Designing a minibinder against a nuclear transport factor 2 family protein

The chemical problem at this site is to cover a largely nonpolar face of β-strands while accommodating the charged side chains and polar backbone around its edges. The target is a nuclear transport factor 2 family protein from Noviherbaspirillum, possibly a single domain of it, and the binder has 76 residues. All structures and binding outcomes here are computed predictions, not measurements.

Target sequence: MTTQENKQLAINGYQMFLKGDIQGVLDMCSDDIEWTSADLPSIPFAGAFHGKAGVSDFFQKLAATVEFLDYQPQSFIADEDKVAVAGVSTVRVRATGATYDDIWVHIFTMKNGKTVRFEQFHNTAAAVAAFSAMAASTAAQPQQSARH

Starting binder sequence: MKTLKEKLEELKNSEKVPGDDVIDEMLYFMIELIKDPKNIGIAIKILEALNEAAKDPDITAEELIKKLEKVIEESQ

Predicted structure:
């Protein structure tokens, strides 16, 4: 695979993701893919995920936790078997409605037309602040539920 | 542009940089670093170290910077 072909595979993966075609994203992964997210413990989709089942689990957790108000892959840089992608997003935490602007880097390692390794790194301070806003939001909107 | 070693020395000498702030500072630096494709290999090693460090919510800035320095030394 050429570096240009690897770059195009990464571009196609984001297009599938943005359409909600998660099966299309999984079909681009190897069976033994290593998929890691540099998320803090307060972020439900943090950690390492193995294989297509692991990647599916990551996307389920992601979709349950956040809504993307905007998602823009902006730079694609390919070298040898790797593609680095830098981009920006606007993210809403579903539980609280808190929003944050994110900047991120994704690194794909490609082999035989499949992604065999995916690593993401994002602005963790903004994410932690947004998820931590639940206590402040709860204090501003107290529940007045009748028990009886 | 600063080398990775120069960036880490800057962070080490910064007043009261928490571990989370070091992670975010390295993100901004890595975005500039990867604009040169030759840096993708070292950027991956740094990203792996940041991901491992993020598992420890109590990590200090000093501990994180030492982990990053070790990664650079092992990559030369």
């Amino acid at each position: 695979m050429t570096t240009q072909e690897n770059k195009q595979l990464a571009i196609n993966g984001y297009q599938m993701f943005l359409k909600g075609d998660i099966q299309g994203v999984l079909d681009m992964c190897s069976d033994d893919i290593e998929w890691t997210s540099a998320d803090l413990p307060s972020i439900p989709f943090a950690g390492a995920f193995h294989g297509k089942a692991g990647v599916s689990d990551f996307f389920q957790k992601l979709a349950a936790t956040v809504e993307f108000l905007d998602y823009q892959p902006q730079s694609f840089i390919a070298d040898e078997d790797k593609v680095a992608v830098a981009g920006v997003s606007t993210v809403r935490v579903r539980a609280t409605g808190a929003t944050y602007d994110d900047i991120w880097v994704h690194i794909f390692t490609m082999k035989n037309g499949k992604t065999v390794r995916f690593e993401q790194f994002h602005n963790t301070a903004a994410a932690v602040a947004a998820f931590s806003a639940m206590a402040a939001s709860t204090a501003a909107q107290p529940q007045q539920s009748a028990r009886h | 542009m600063k080398t990775l070693k120069e960036k880490l020395e800057e962070l080490k000498n910064s007043e009261k940089v928490p571990g989370d702030d070091v992670i975010d500072e390295m993100l901004y630096f890595m975005i500039e670093l990867i604009k040169d494709p030759k840096n993708i290999g070292i950027a991956i090693k740094i990203l792996e170290a940041l991901n491992e460090a993020a598992k420890d919510p109590d990590i200090t800035a000093e501990e994180l910077i030492k982990k990053l320095e070790k990664v650079i030394e092992e990559s030369q």

Two binder helices meet the site. Helix 2 lays L27, Y28, I31 and I34 across target residues that include A84, A86, I103 and V105. Helix 3 uses P37, I40, I44 and L47 to cover the target's I77, K82, I107 and F121. Each design makes replacements in the incumbent, the best binder so far, and is compared with it.

The L27V design is predicted to bind worse. In helix 2, L27 rests against the target's I103, F121 and H122. Valine is shorter and may not reach them, though no reliable pose emerges to confirm this.

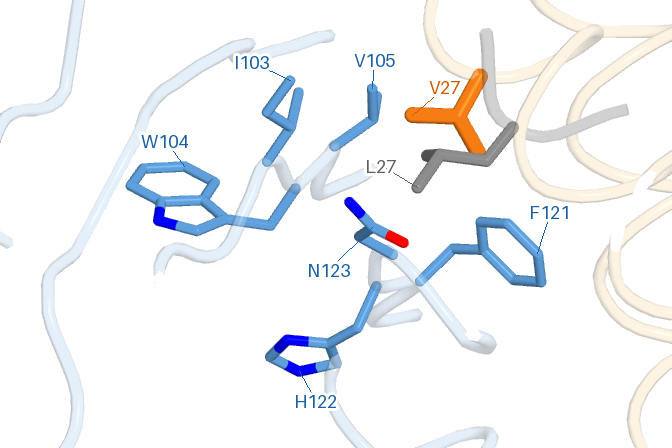
L27V near target I103, F121 and H122, with the old side chain gray, the new one orange and target residues blue. Dashes in these pictures mark polar contacts in a single prediction; the description keeps to bonds found in a majority of the models.

Compared with the incumbent, the binder carrying L47Y and E48F shows a predicted loss of affinity. L47 lies on the target's I107 and F121, while E48 sits near the like-charged target E119. Two aromatic rings could crowd this patch, but the pose is uncertain and their effects cannot be separated.

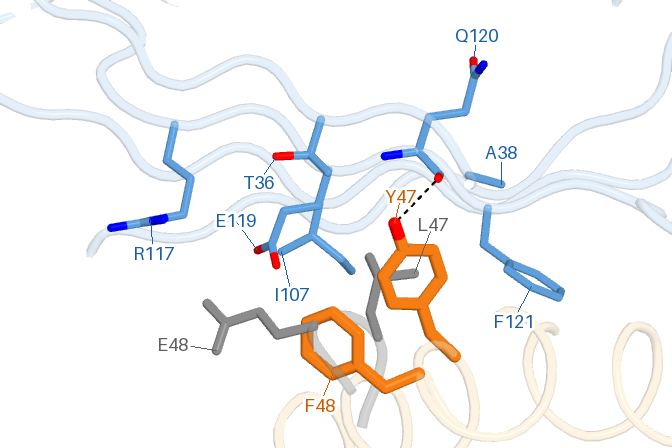
L47Y and E48F near target I107, E119 and F121.

For D24Y with N51V, predicted affinity declines. D24 hydrogen bonds to the backbone of target A125, and N51 touches target A38. Both small polar groups give way to more hydrophobic ones, and the model cannot place the binder with confidence.

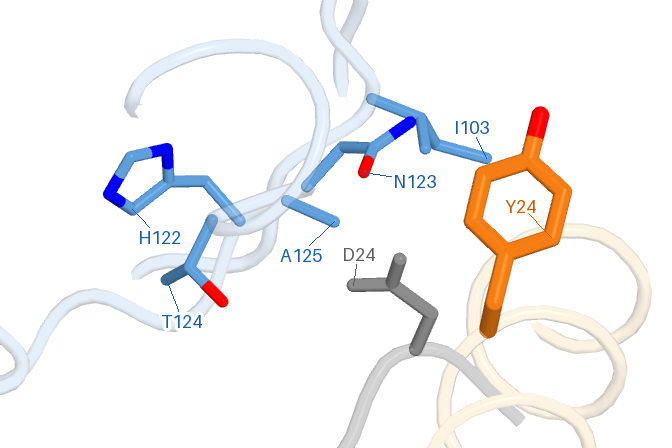
D24Y near target N123, T124 and A125.

When D24Y, L27V and I34D are introduced, the modelled complex is weaker, again without a dependable pose. L27V is already unfavorable alone, and I34D adds a charge where isoleucine covers target A84, so this says little about tyrosine at 24.

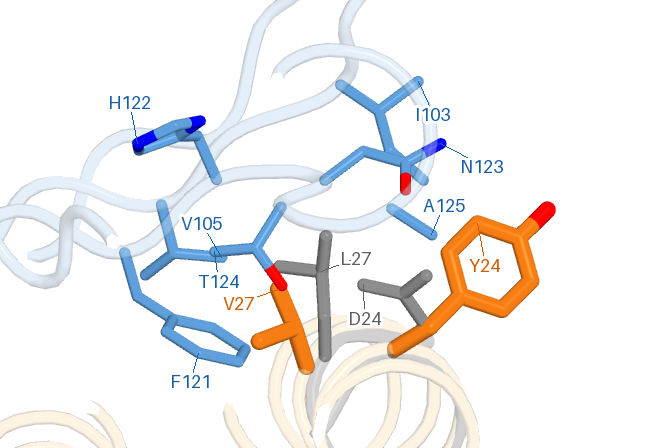
L27V and D24Y laid onto the earlier pose, near target I103, F121 and A125.

With I44N, L47R and K55M, the complex is expected to form less readily. K55 has no lasting contact, but I44 lies against the target's K82 and I107, beside L47. The pose is unresolved; making both hydrophobic residues polar is a plausible cause.

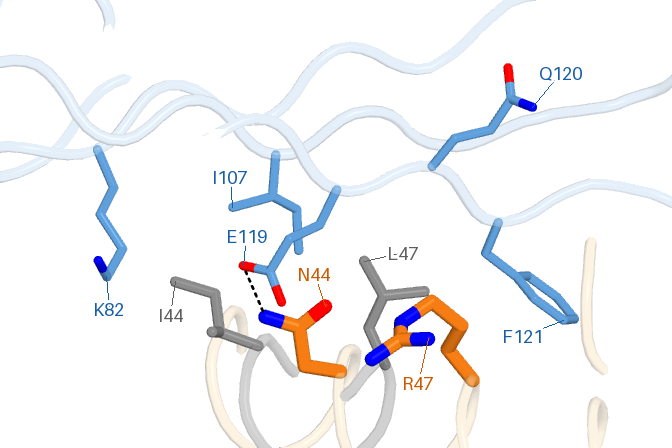
L47R and I44N near target K82, I107 and F121.

The design with I23V and I40T is predicted to bind worse. I23 has no consistent partner, whereas I40 covers the target's I77 and A84. Threonine offers less nonpolar surface there, but with two replacements and no trustworthy pose, that explanation is tentative.

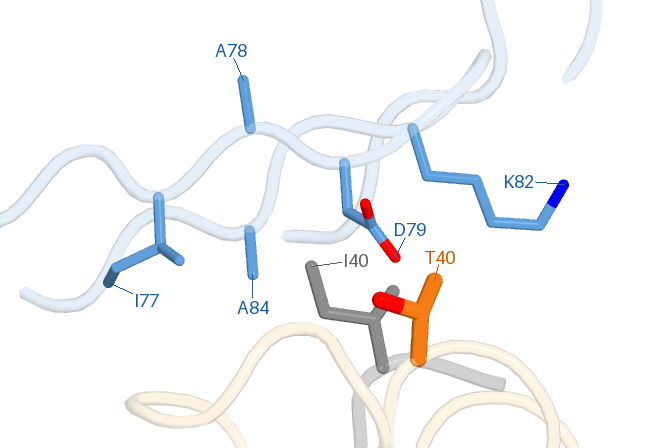
I40T laid onto the earlier pose, near target I77 and A84.

The binder carrying I23L shows about the same predicted affinity. Leucine reaches the target's F121 and T124, which isoleucine does not steadily touch. A new contact need not bring a gain, and the starting design remains the incumbent.

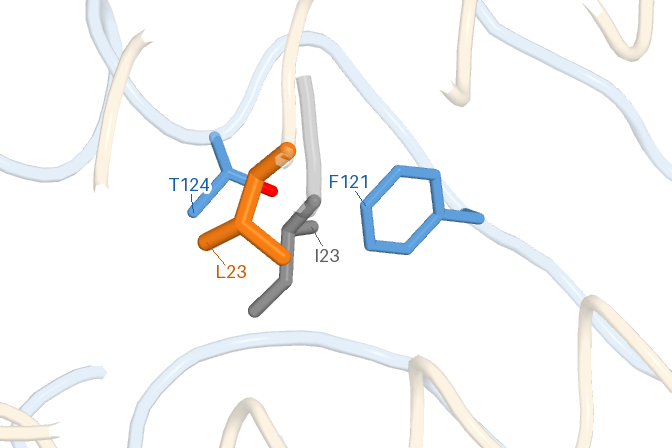
I23L with target F121 and T124.

For L27M, predicted affinity improves greatly. Methionine keeps the contact with target I103 and trades F121 and H122 for W104. In helix 3, binder E48 now meets target F121 and binder K55 forms a salt bridge with target D39, while L47 leaves target I107. The longer, flexible side chain probably lets both helices settle better, which fits the loss with the shorter valine. This design becomes the incumbent.

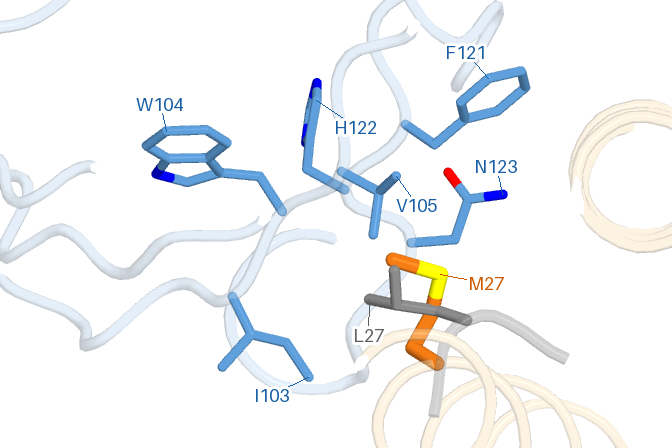
L27M among target I103, W104, F121 and H122.

When M27D and E48S are introduced, the modelled complex is much weaker. The binder adopts a different pose, with aspartate touching target I103 and hydrogen bonding to target N123, and serine only grazing target F121. The hydrogen bond apparently cannot repay the lost packing.

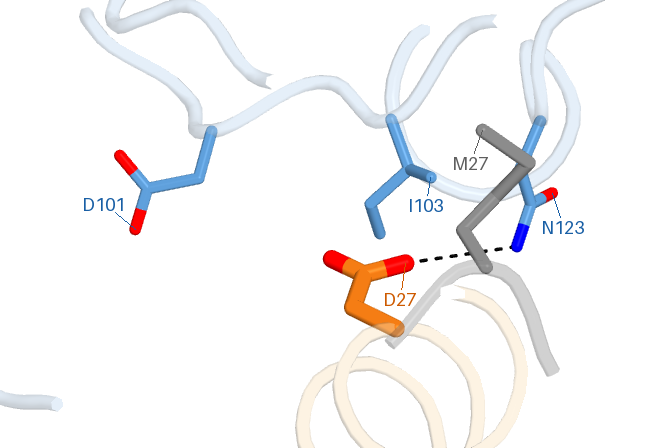
M27D, with the old binder laid onto the new pose, near target D101, I103 and N123.

With D24Q and P37M, the complex is expected to form far less readily. D24 lies against target T124 and A125 and bonds to the latter's backbone, whereas glutamine merely brushes target N123. Methionine hardly reaches target I77, where proline meets both I77 and D79. The K55 salt bridge also goes. Either replacement could be responsible.

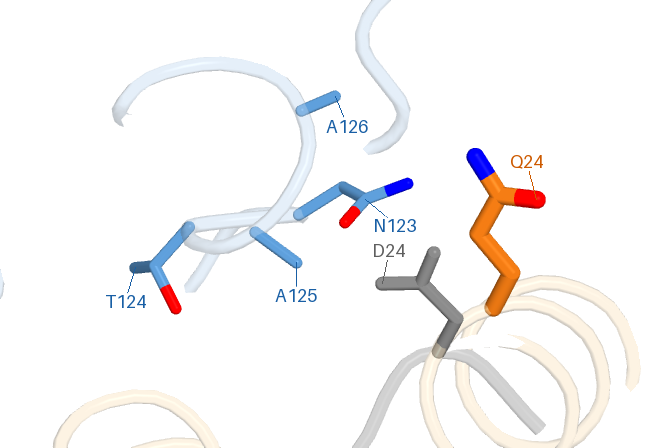
D24Q near target N123, T124 and A125.

The design with L47V and K55M is predicted to bind much worse. Position 47 exchanges the target's V105 and F121 for I107, binder E48 loses F121 too, and methionine cannot keep the salt bridge to target D39. New packing by binder I23, M27 and I40 does not appear to compensate.

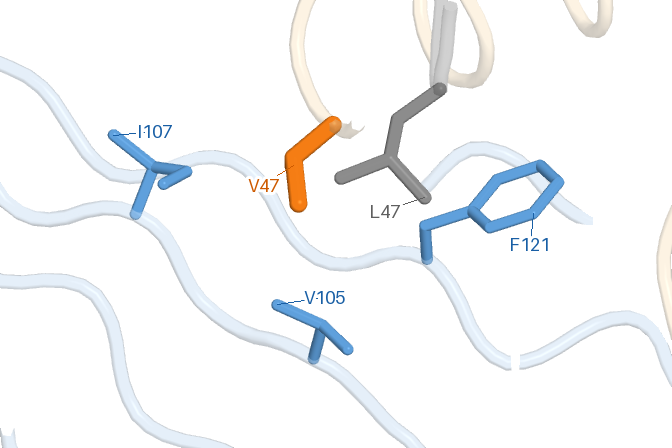
L47V among target V105, I107 and F121.

The binder carrying I40G and I44V shows a large predicted loss of affinity. These isoleucines together cover the target's K82, A84 and I107. Trimming them removes nonpolar surface, and glycine may loosen the helix, but no convincing pose is available to tell.

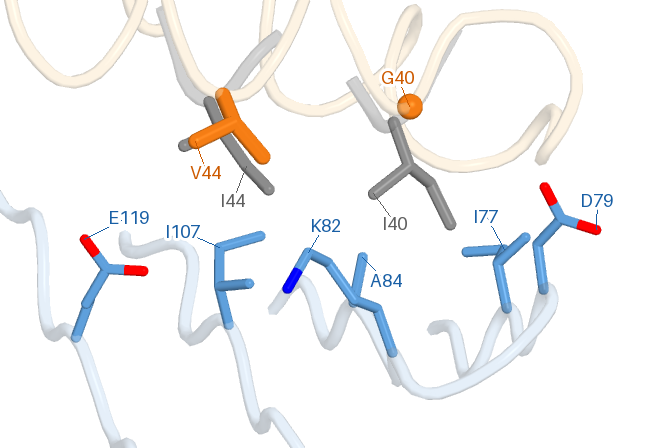
I44V and I40G laid onto the earlier pose, near target K82, A84 and I107.

For L47E, predicted affinity declines sharply. Glutamate still touches target F121, but gives up V105 and brings a negative charge close to target E119. The K55 salt bridge disappears as well. Repulsion and poorer nonpolar coverage are likely causes.

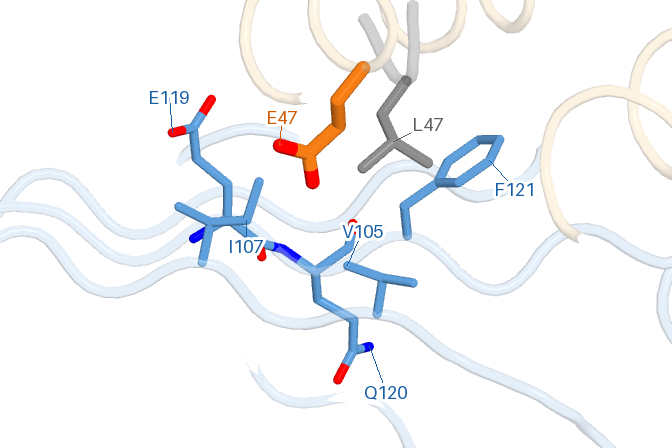
L47E near target V105, E119 and F121.

When I23Q and D24L are introduced, the modelled complex is much tighter. Position 23 exchanges packing on target N123 for a hydrogen bond to T124, and position 24 gives up its backbone bond to target A125 to lie on I103. Binder E48 gains a salt bridge with target R117, N51 bonds to the backbone of target Q120, and I31 meets target V105, while I34 and K55 lose contacts. Swapping the polar and nonpolar positions seems to match each to a suitable partner, although neither can be credited alone. This design becomes the incumbent.

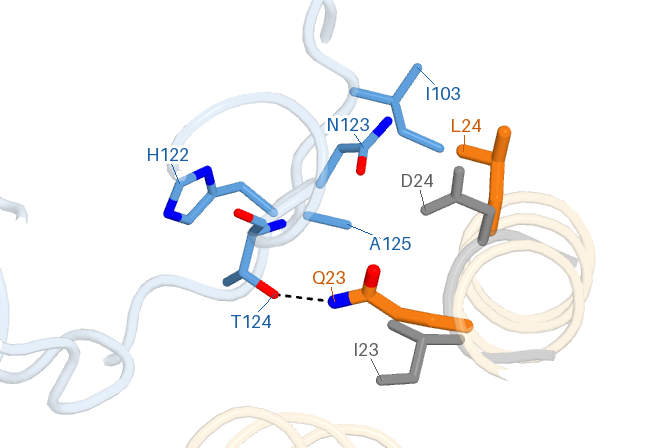
D24L and I23Q near target I103, T124 and A125.

With Q23Y, L24Y and K35M, the complex is expected to form far less readily. Y23 bonds to the backbone of target H122 and rests on T124, Y24 lies on target N123 instead of I103, and M35 packs more fully than lysine against target S75 and I77. However, binder N51 loses its backbone bond and binder A54 leaves target T124. The bulky rings may disturb the fit of helix 3.

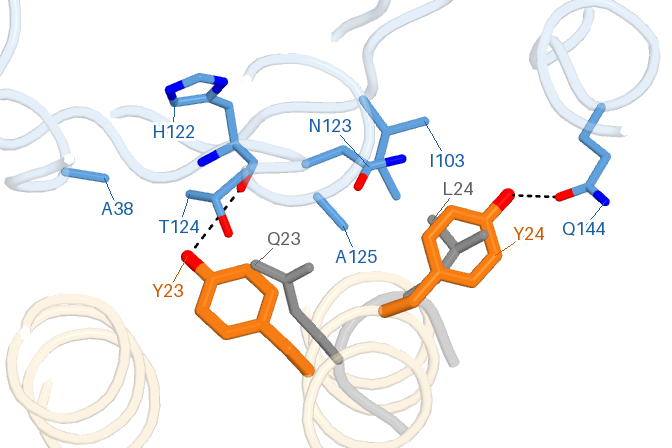
Q23Y and L24Y near target I103, H122, N123 and T124.

The L47I design is predicted to bind much worse. Isoleucine keeps target F121 but moves from V105 to I107, and binder E48 and N51 both lose F121, although I34 and L50 gain contacts. Valine also shifts to I107, suggesting that branching next to the backbone fits poorly here. Leucine's shape appears to matter as well as its hydrophobicity.

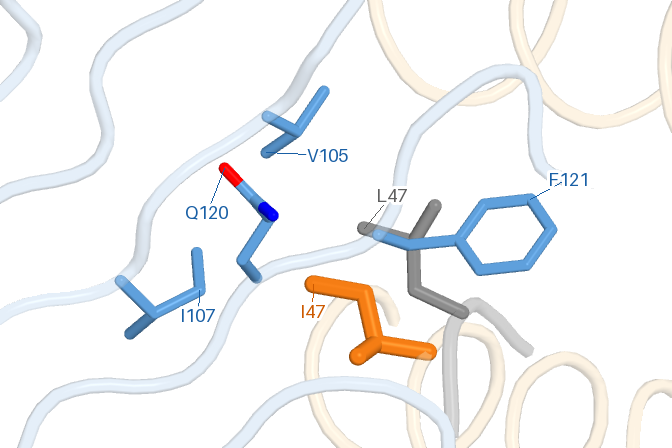
L47I among target V105, I107 and F121.

The binder carrying G41S shows essentially no change in predicted affinity. Neither residue at this helix 3 position has a stable target contact, and the incumbent stays.

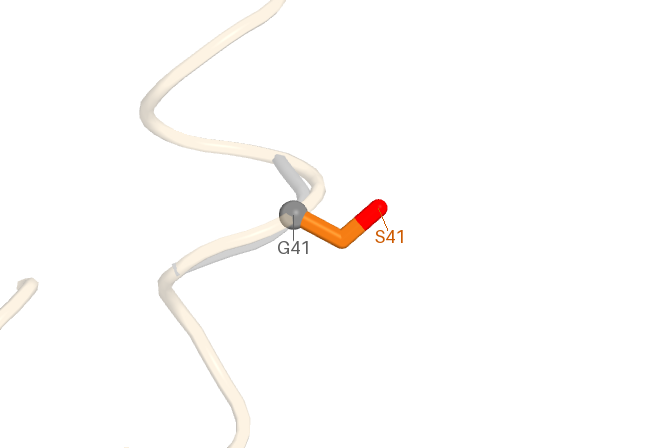
G41S, with no target residue close enough to be drawn.

For G19A, E48H and K55E together, predicted affinity improves. Histidine gives up the salt bridge to target R117, but keeps F121 and hydrogen bonds to E119, replacing a like-charge pairing. Where K55 only skims target D39, glutamate lies against A38 and D39 and bonds to the D39 backbone. Binder I34 regains target A84. A19, like glycine, has no steady contact, though it may stabilize helix 2. Relief of repulsion is a reasonable explanation, but no replacement is isolated. All three are kept.

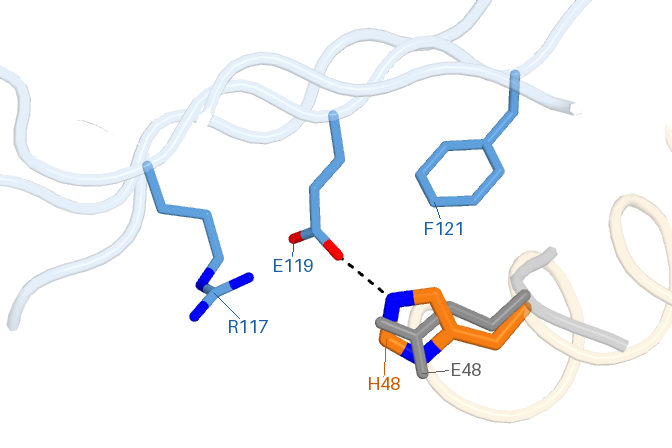
E48H with target R117, E119 and F121.

This design is the best overall. It carries G19A, I23Q, D24L, L27M, E48H and K55E, has a confidently modelled interface, and is predicted to bind far better than the start.

Final binder sequence: MKTLKEKLEELKNSEKVPADDVQLEMMYFMIELIKDPKNIGIAIKILHALNEAAEDPDITAEELIKKLEKVIEESQ

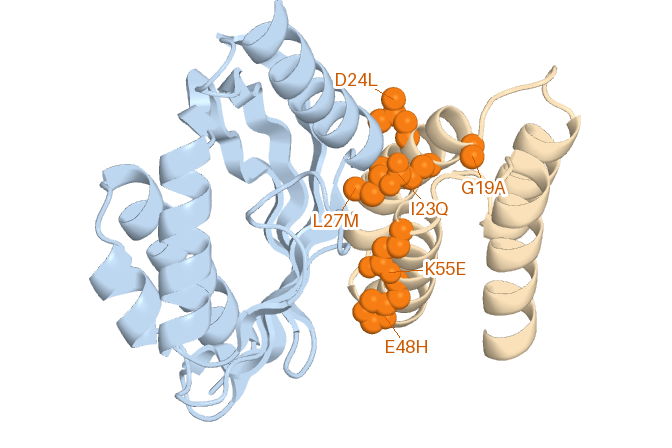
The final complex, with the target pale blue, the binder pale orange and side chains that differ from the start as orange spheres.

The predictions favor a well-fitted nonpolar center. Single replacements give the clearest evidence: methionine at binder position 27, over target I103 and W104, and leucine at 47, over target V105 and F121. Binder L24 and Y28 add cover on target I103, while I31, I34, P37, I40 and I44 extend across the strands, though their individual contributions are untested.

At the rim, the predictions favor hydrogen-bonding side chains, on evidence from combined replacements: binder Q23 to target T124, H48 to target E119, and N51 and E55 to the target backbone. They disfavor valine at 27 and isoleucine or glutamate at 47. Less certainly, they argue against charge at 27, smaller or polar residues at 40 and 44, and tyrosine at 23 or 24.